# Fitting an antibody to an Actinomycetota toxin

The surface this antibody Fv covers, on a toxin from Actinomycetota, has two characters. Its strands present a patch of valines and a tyrosine, while one edge, running into a loop, is lined with acidic side chains.

Target sequence: MEILRSAFRHGVADEDIHHALRGALAVDEVGEDPLRYLVLGPDRAGNLLELVVLDRPQGPAVIHAMGMRPKYRSLLPKGW

Starting antibody: VH: QVQLQHSGGGLEQPGGSLRISCAASGFTFKDSYMSWVRQAPGKGLQWVSTISHSGSDIHYADSVRGRFTVSRDTSKNMVYLQMNSLRVEDTALYYCVKVQILRHFWGQGTLVTVSS VL: DIQMTQSPATLSVSPGETVTLSCRASQSVYFFVAWYRHKAGQAPMILVSGGSIRGSGAPARFSGSGYGTEFTLTITSLQSEDFAVYYCLQYYNGRATFGQGTKVEVK

Structure prediction before any mutation:
Amino acid sequence: MEILRSAFRHGVADEDIHHALRGALAVDEVGEDPLRYLVLGPDRAGNLLELVVLDRPQGPAVIHAMGMRPKYRSLLPKGW
Amino acid sequence: QVQLQHSGGGLEQPGGSLRISCAASGFTFKDSYMSWVRQAPGKGLQWVSTISHSGSDIHYADSVRGRFTVSRDTSKNMVYLQMNSLRVEDTALYYCVKVQILRHFWGQGTLVTVSS
Amino acid sequence: DIQMTQSPATLSVSPGETVTLSCRASQSVYFFVAWYRHKAGQAPMILVSGGSIRGSGAPARFSGSGYGTEFTLTITSLQSEDFAVYYCLQYYNGRATFGQGTKVEVK
């Protein structure tokens, strides 16, 4: 999955973004044109990240990554 | 709360035409891609067509391309499937589906029967 | 078009067993996979989305796994309502391609 320059604005490492994608705990649709998804998942140290993924015609891309904000806590599965 | 209500459907002869529709309501955010999915008697689920909210991104299954046209009326939250040059193999229960990663919402389906 | 291949085609099992269903995509679909249970005369029920995330209202005995091309659905302690047809679905790039289904039937 492509990771755009904008996804690095908050200093999240490439490997941590990929880790969070593979270990996603929650995914929710948050926009369209193109389809846009919020992805919540852990980095390699277990810290929760929030990612934004575009589902573009040329392929999906991560456009945003940062430490998960508290307002998304309710989307997580029980026990997190 | 998302609700999907079907209308249309019925019996047609091979080569005939029919239009089915789906009314969407209860969206709390933005509309997403809407899909048509069908199930022929004794068969599995088959994707038919997808249309984006804006109508700018449209896809068809090969089995219906050139015969079916998906469209929508955003002011009425309606999705339509115009079915032309109907074949017996188009006989199925047709579902309107709102596809989202966490919430896939299905209508109740409408029956289309094509027989001579 | 992205092909979704399910296995097995049919599975004969007893209530209370644990089963694993498989789905393979012809190319990477990342996490864009869902699993449905479909009982005759009912609308399909979402069990898992995002490859591994249990859908709202899906019983805890259902769990999904996978990313990329290989996906599984595990059902622990099968209940009477679980004897049905199960579909995997890819929804990458706004399309919805189904596997052919796995029928889970009572032994």

Structures and outcomes here are all computed, with each effect judged from a predicted interface and nothing measured in a lab. Numbering is sequential along each chain. Antibody residues carry a VH or VL label, and unlabelled residues belong to the toxin.

At the start, VH faces the acidic Glu29, Glu32 and Asp33, while VL spreads over mostly nonpolar residues. Both chains touch Val27 and Tyr37. Each mutant is built on and compared with the working design, the best one so far.

## 1. VL I53V

VL Ile53 lies along Leu25, Ala26 and Val27. Against the toxin, I53V is a probable wash. Valine keeps only the Ala26 contact, suggesting that the other two add little. The working design stays as it is.

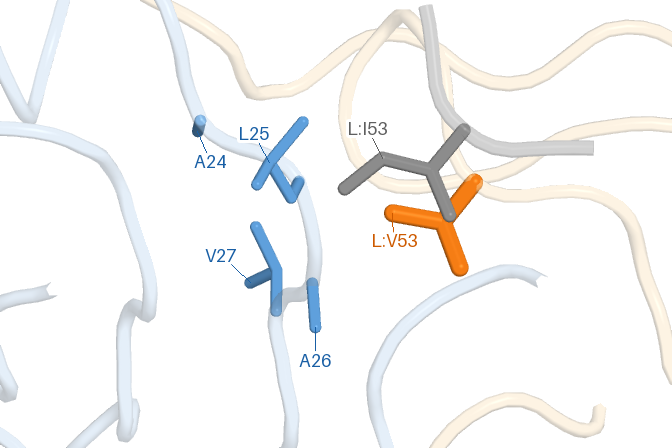
VL I53V beside Ala24 through Val27, with the old side chain gray, the new one orange and toxin residues blue. The close-ups each come from a single predicted structure, whose polar contacts are dashed; the description keeps to bonds found in a majority of the models.

## 2. VH D31E and VL F32P

VH Asp31 grazes Glu29 and Glu32, and VL Phe32 rests against Tyr37. What this mutant does to predicted binding is reduce it. No reliable pose emerges. Losing the aromatic ring may be responsible, but neither change is tested alone.

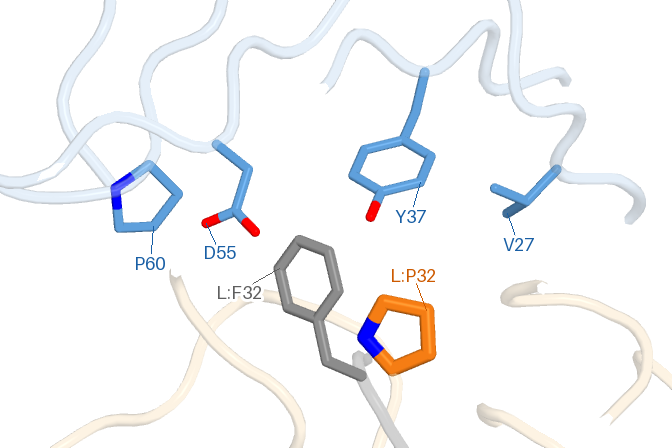
VL F32P with Val27, Tyr37, Asp55 and Pro60.

## 3. VH S52K

VH Ser52 sits at the fringe of Glu32 and Asp33. With S52K, the antibody is expected to bind about as avidly as the working design. Despite the acids nearby, lysine finds no lasting partner, which may be why its charge brings no gain. It is not kept.

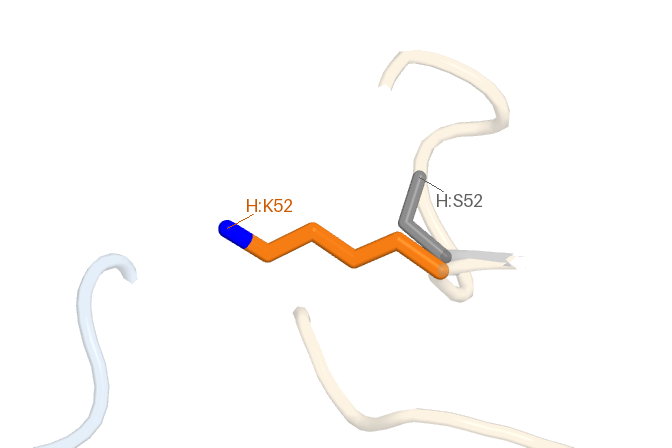
VH S52K, with the old antibody laid onto the new pose and no toxin residue near enough to draw.

## 4. VL F31L and F32I

VL Phe31 covers Val27 and Val39, next to VL Phe32 on Tyr37. With both changes in place, the toxin is predicted to be engaged less well. The pose becomes uncertain. Both replacements are hydrophobic, so ring size or shape probably matters in at least one position.

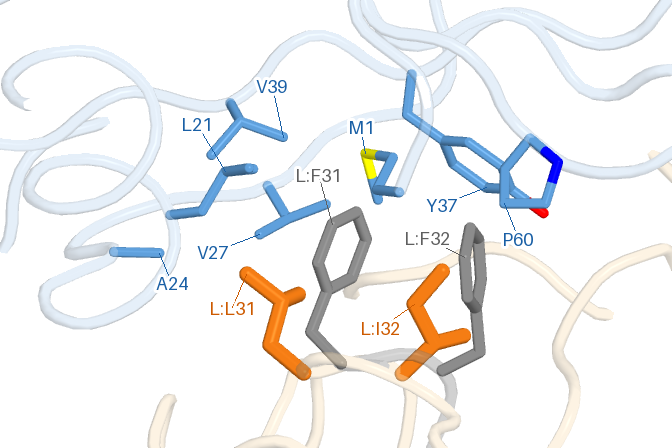
VL F31L and F32I amid toxin residues including Val27, Tyr37 and Val39.

## 5. VL F32K

This time VL Phe32, the ring against Tyr37, changes alone. Here's what F32K does: it sharply lowers predicted affinity. The antibody has no dependable placement. A flexible, charged chain is probably a poor substitute for a ring in this aromatic contact, which fits both earlier mutants that remove it.

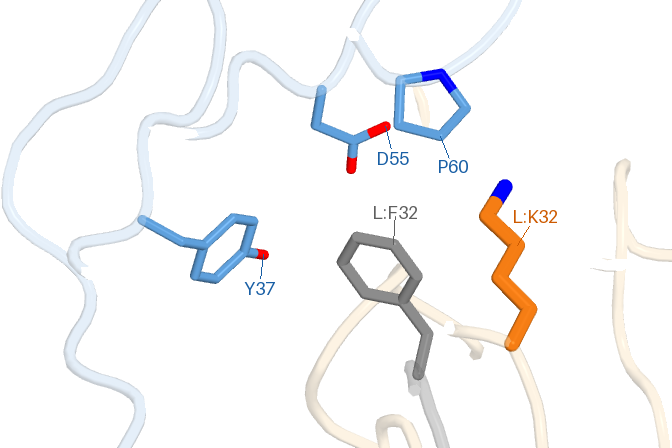
VL F32K near Tyr37, Asp55 and Pro60.

## 6. VH S32Y

VH Ser32 only brushes Glu29 and Glu32. S32Y is a probable impairment. There is no trustworthy pose to explain why, though tyrosine may be too bulky for the site.

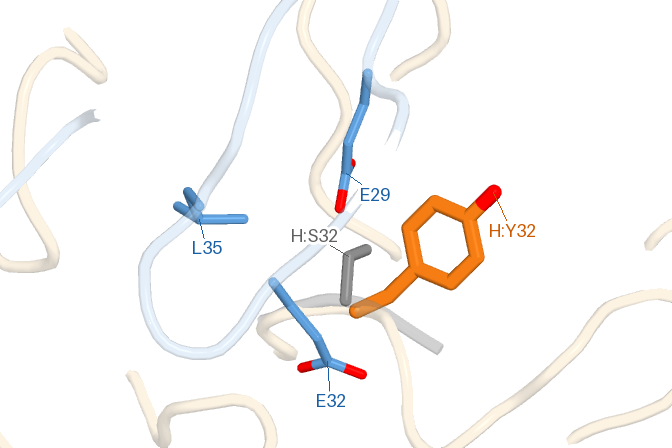
VH S32Y laid onto the earlier pose, beside Glu29, Glu32 and Leu35.

## 7. VH H53R and I101A

VH His53 makes a backbone hydrogen bond with Glu32, and VH Ile101 leans on Val27 and Tyr37. What the pair does to modelled binding is essentially nothing. The arginine lies against Glu32 and the alanine against Asp28, while VL loses contacts with Val39 and Ala26. The changes could each be neutral or could offset one another. Neither is carried forward.

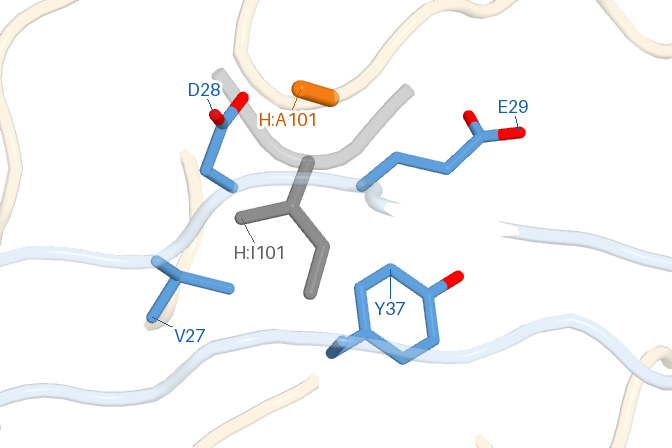
VH I101A with Val27, Asp28, Glu29 and Tyr37.

## 8. VL Y30L and S52T

VL Tyr30 touches Met1 and Pro60, while VL Ser52 just reaches Ala24. This mutant is expected to bind less avidly than the working design. Its pose is unresolved, and the loss cannot be assigned to either change.

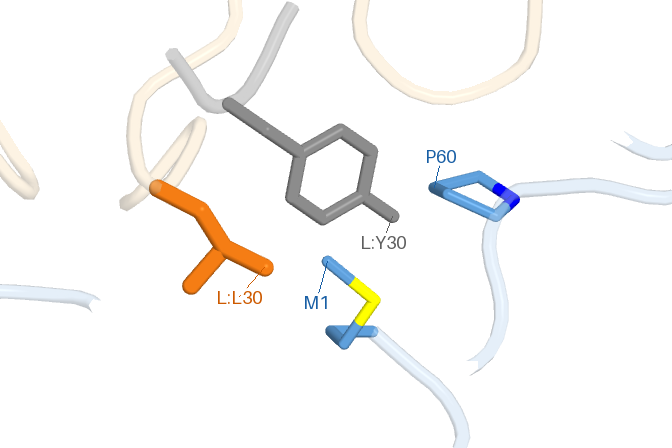
VL Y30L beside Met1 and Pro60.

## 9. VH Q100E and VL Y30A

VH Gln100 hydrogen-bonds to Glu29, and VL Tyr30 sits against Met1 and Pro60. With these changes in place, predicted engagement is worse. No convincing pose forms. Glutamate may repel Glu29, but trimming the tyrosine could also contribute.

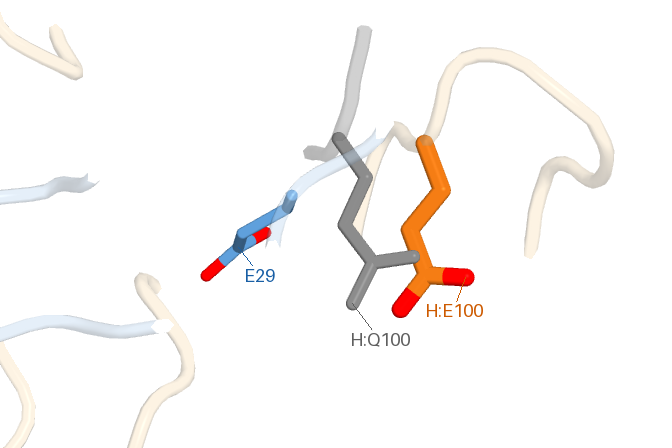
VH Q100E laid onto the earlier pose, next to Glu29.

## 10. VH Y33R

VH Tyr33 rests on Leu35. Here's what Y33R does: it greatly raises predicted affinity. Arginine forms salt bridges with both Glu29 and Glu32, and VH His53 gains a hydrogen bond to Glu32. Across the interface, VL Phe31 trades Val27 for Leu21 and Val53.

The likely reason is that arginine's broad, positive tip can pair with two carboxylates at once, which a neutral ring cannot do. This becomes the working design.

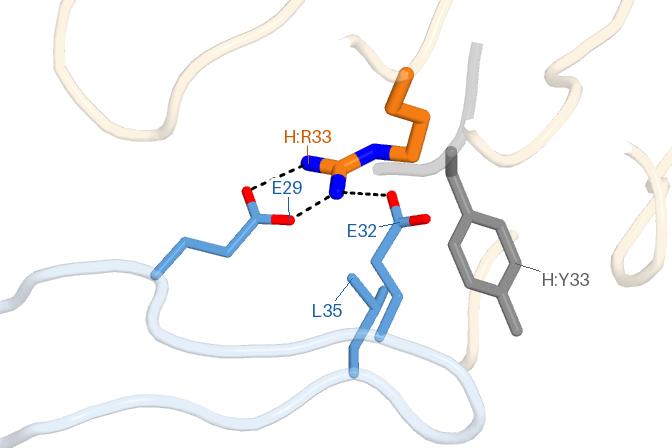
VH Y33R with Glu29, Glu32 and Leu35.

## 11. VH R33F

VH Arg33 now bridges Glu29 and Glu32. R33F is a probable impairment, and a large one. The complex no longer has a clear pose. With both tyrosine and phenylalanine far behind arginine, charge pairing looks more valuable here than aromatic packing.

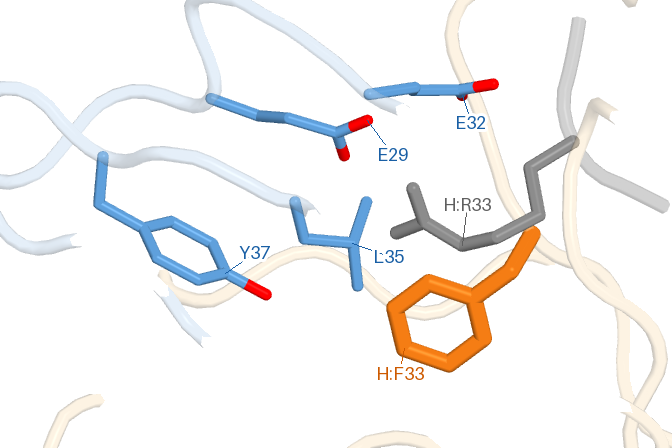
VH R33F with Glu29, Glu32, Leu35 and Tyr37.

## 12. VH I101F and L102M

VH Ile101 now contacts Val27, Asp28, Glu29 and Tyr37, while VH Leu102 skims Val27. The pair's computed effect on binding is to reduce it. Phenylalanine keeps only Val27 and Tyr37, methionine has no stable contact, and VL Phe31 swaps Val53 for Val27. The loop may fit the strand less closely, through either change or both.

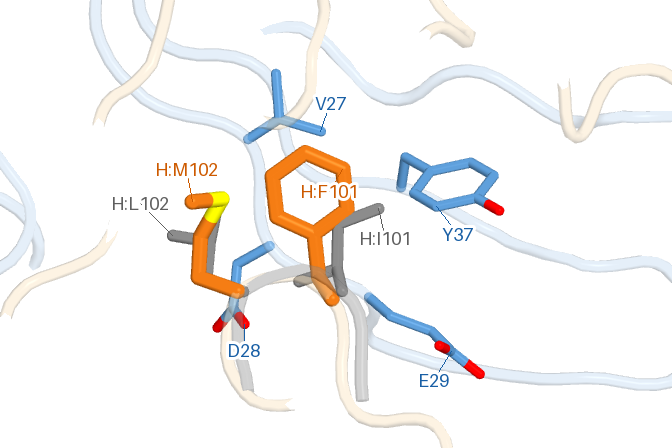
VH I101F and L102M with Val27, Asp28, Glu29 and Tyr37.

## 13. VH S52I

VH Ser52 still lies just within reach of Glu32 and Asp33. With S52I, the antibody is expected to bind far less avidly than the working design. Isoleucine makes no consistent contact, VH Arg33 loses its bridge to Glu32, and VH Ser54 loses its hydrogen bond to Asp33.

A branched, nonpolar group seems to disrupt this polar network. Lysine may be tolerated in mutant 3 because it is flexible, or because that design has no VH Arg33 bridges to lose.

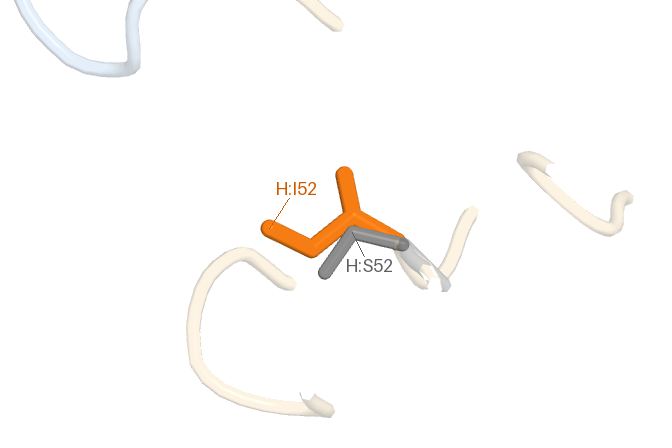
VH S52I, with the old antibody laid onto the new pose and no toxin residue within drawing range.

## 14. VH S52H

The same serine beside Glu32 and Asp33 becomes histidine. With S52H in place, modelled engagement is far worse. The pose shifts, leaving histidine grazing Pro57. VH Arg33 exchanges both glutamates for Asp55, and VH Asp31 approaches the like-charged Asp33. Again, extra bulk appears incompatible with the arginine's double bridge.

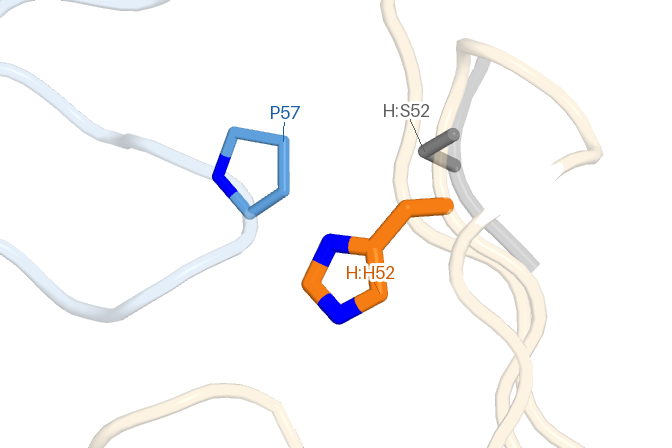
VH S52H near Pro57, with the old antibody laid onto the new pose.

## 15. VL Y30I

VL Tyr30 lies against Met1 and Pro60. Here's what Y30I does: it lowers predicted affinity. Isoleucine keeps both contacts, but VL Phe31 slips from Leu21 and Val53 back to Val27, and VL Phe32 loses Asp55. The cost may come from disturbing these neighbouring rings.

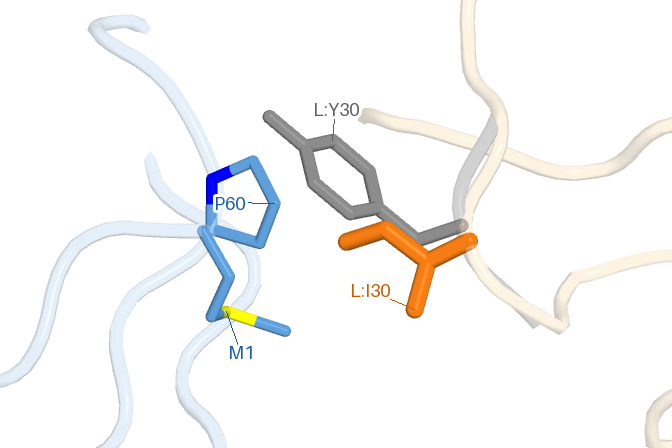
VL Y30I beside Met1 and Pro60.

## 16. VH Q100K and VL Y91F

In the working design, VH Gln100 has no persistent toxin contact, and VL Tyr91 lightly touches Tyr37 and Asp55. Together, the changes are a probable improvement. Lysine just reaches Glu29, phenylalanine keeps the tyrosine's light contacts, and VH Leu102 settles onto Val27.

Positive charge near the acidic edge may help, but the contacts are too slight to explain the gain or credit either change. Both join the working design.

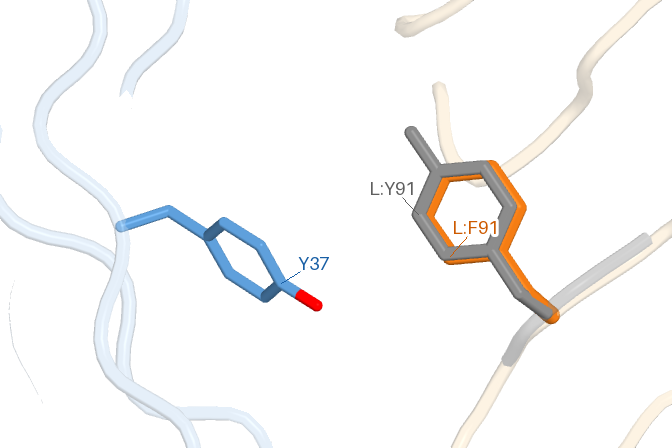
VL Y91F beside Tyr37.

## 17. VL Y30D

VL Tyr30, still against Met1 and Pro60, becomes aspartate. What Y30D does to predicted binding is improve it. Aspartate gives up Pro60 but stays against Met1 and hydrogen-bonds to its backbone. Elsewhere, VH Asp57 no longer sits close to the like-charged Asp33, and VL loses some packing against Asp55 and Pro57.

A specific polar bond at the toxin's N-terminus plausibly outweighs the lost packing. The leucine, alanine and isoleucine side chains tried here cannot make one. The change is kept.

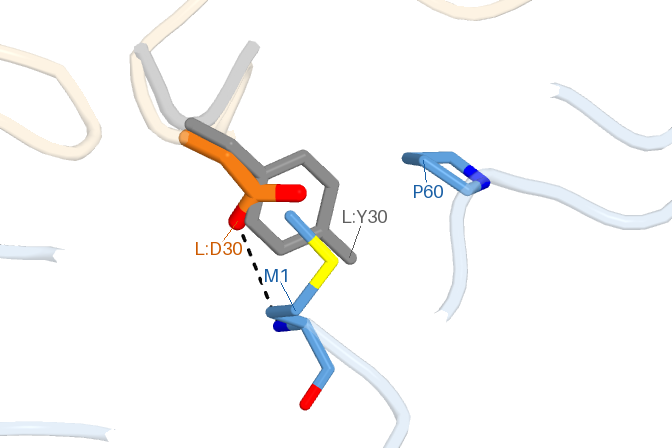
VL Y30D beside Met1 and Pro60.

## The final design

The best design is mutant 17, which carries VH Y33R and Q100K with VL Y30D and Y91F. It is predicted to bind far better than the starting antibody, through a confidently modelled interface.

Final sequences: VH: QVQLQHSGGGLEQPGGSLRISCAASGFTFKDSRMSWVRQAPGKGLQWVSTISHSGSDIHYADSVRGRFTVSRDTSKNMVYLQMNSLRVEDTALYYCVKVKILRHFWGQGTLVTVSS VL: DIQMTQSPATLSVSPGETVTLSCRASQSVDFFVAWYRHKAGQAPMILVSGGSIRGSGAPARFSGSGYGTEFTLTITSLQSEDFAVYYCLQFYNGRATFGQGTKVEVK

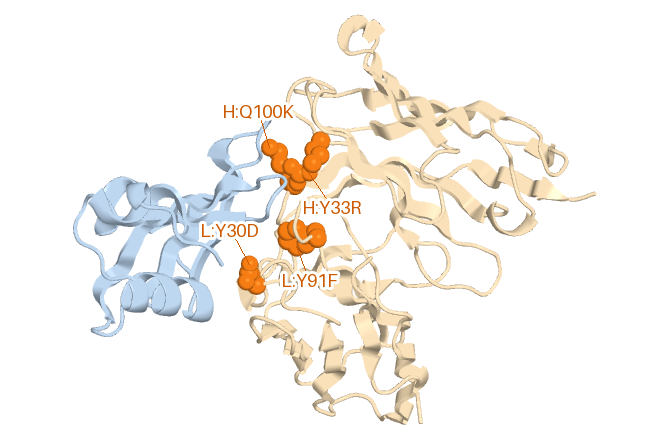
The final complex, with the toxin pale blue, the antibody pale orange and the changed side chains as orange spheres.

## What this toxin wants from a binder

At the acidic edge, the predictions favor arginine at VH 33, bridging Glu29 and Glu32. They also favor a small serine at VH 52, which in the final model joins VH His53, VH Ser54 and VH Ser56 in hydrogen bonding to Asp33. VH Lys100 and VL Phe91 are supported only as a pair.

Across the nonpolar patch, the favored design keeps VL Phe32 against Tyr37 and Pro60. It also keeps VL Phe31 on Met1, Leu21, Val39 and Val53, and VH Ile101 along Val27 to Glu29, although neither is changed alone. Beside Met1, the predictions prefer a hydrogen-bonding aspartate at VL 30 to tyrosine or isoleucine.

They argue against an aromatic ring at VH 33, tyrosine at VH 32, isoleucine or histidine at VH 52, and removing the ring at VL 32. Positive charge needs careful placement: it appears to help most where it directly meets the toxin's carboxylates.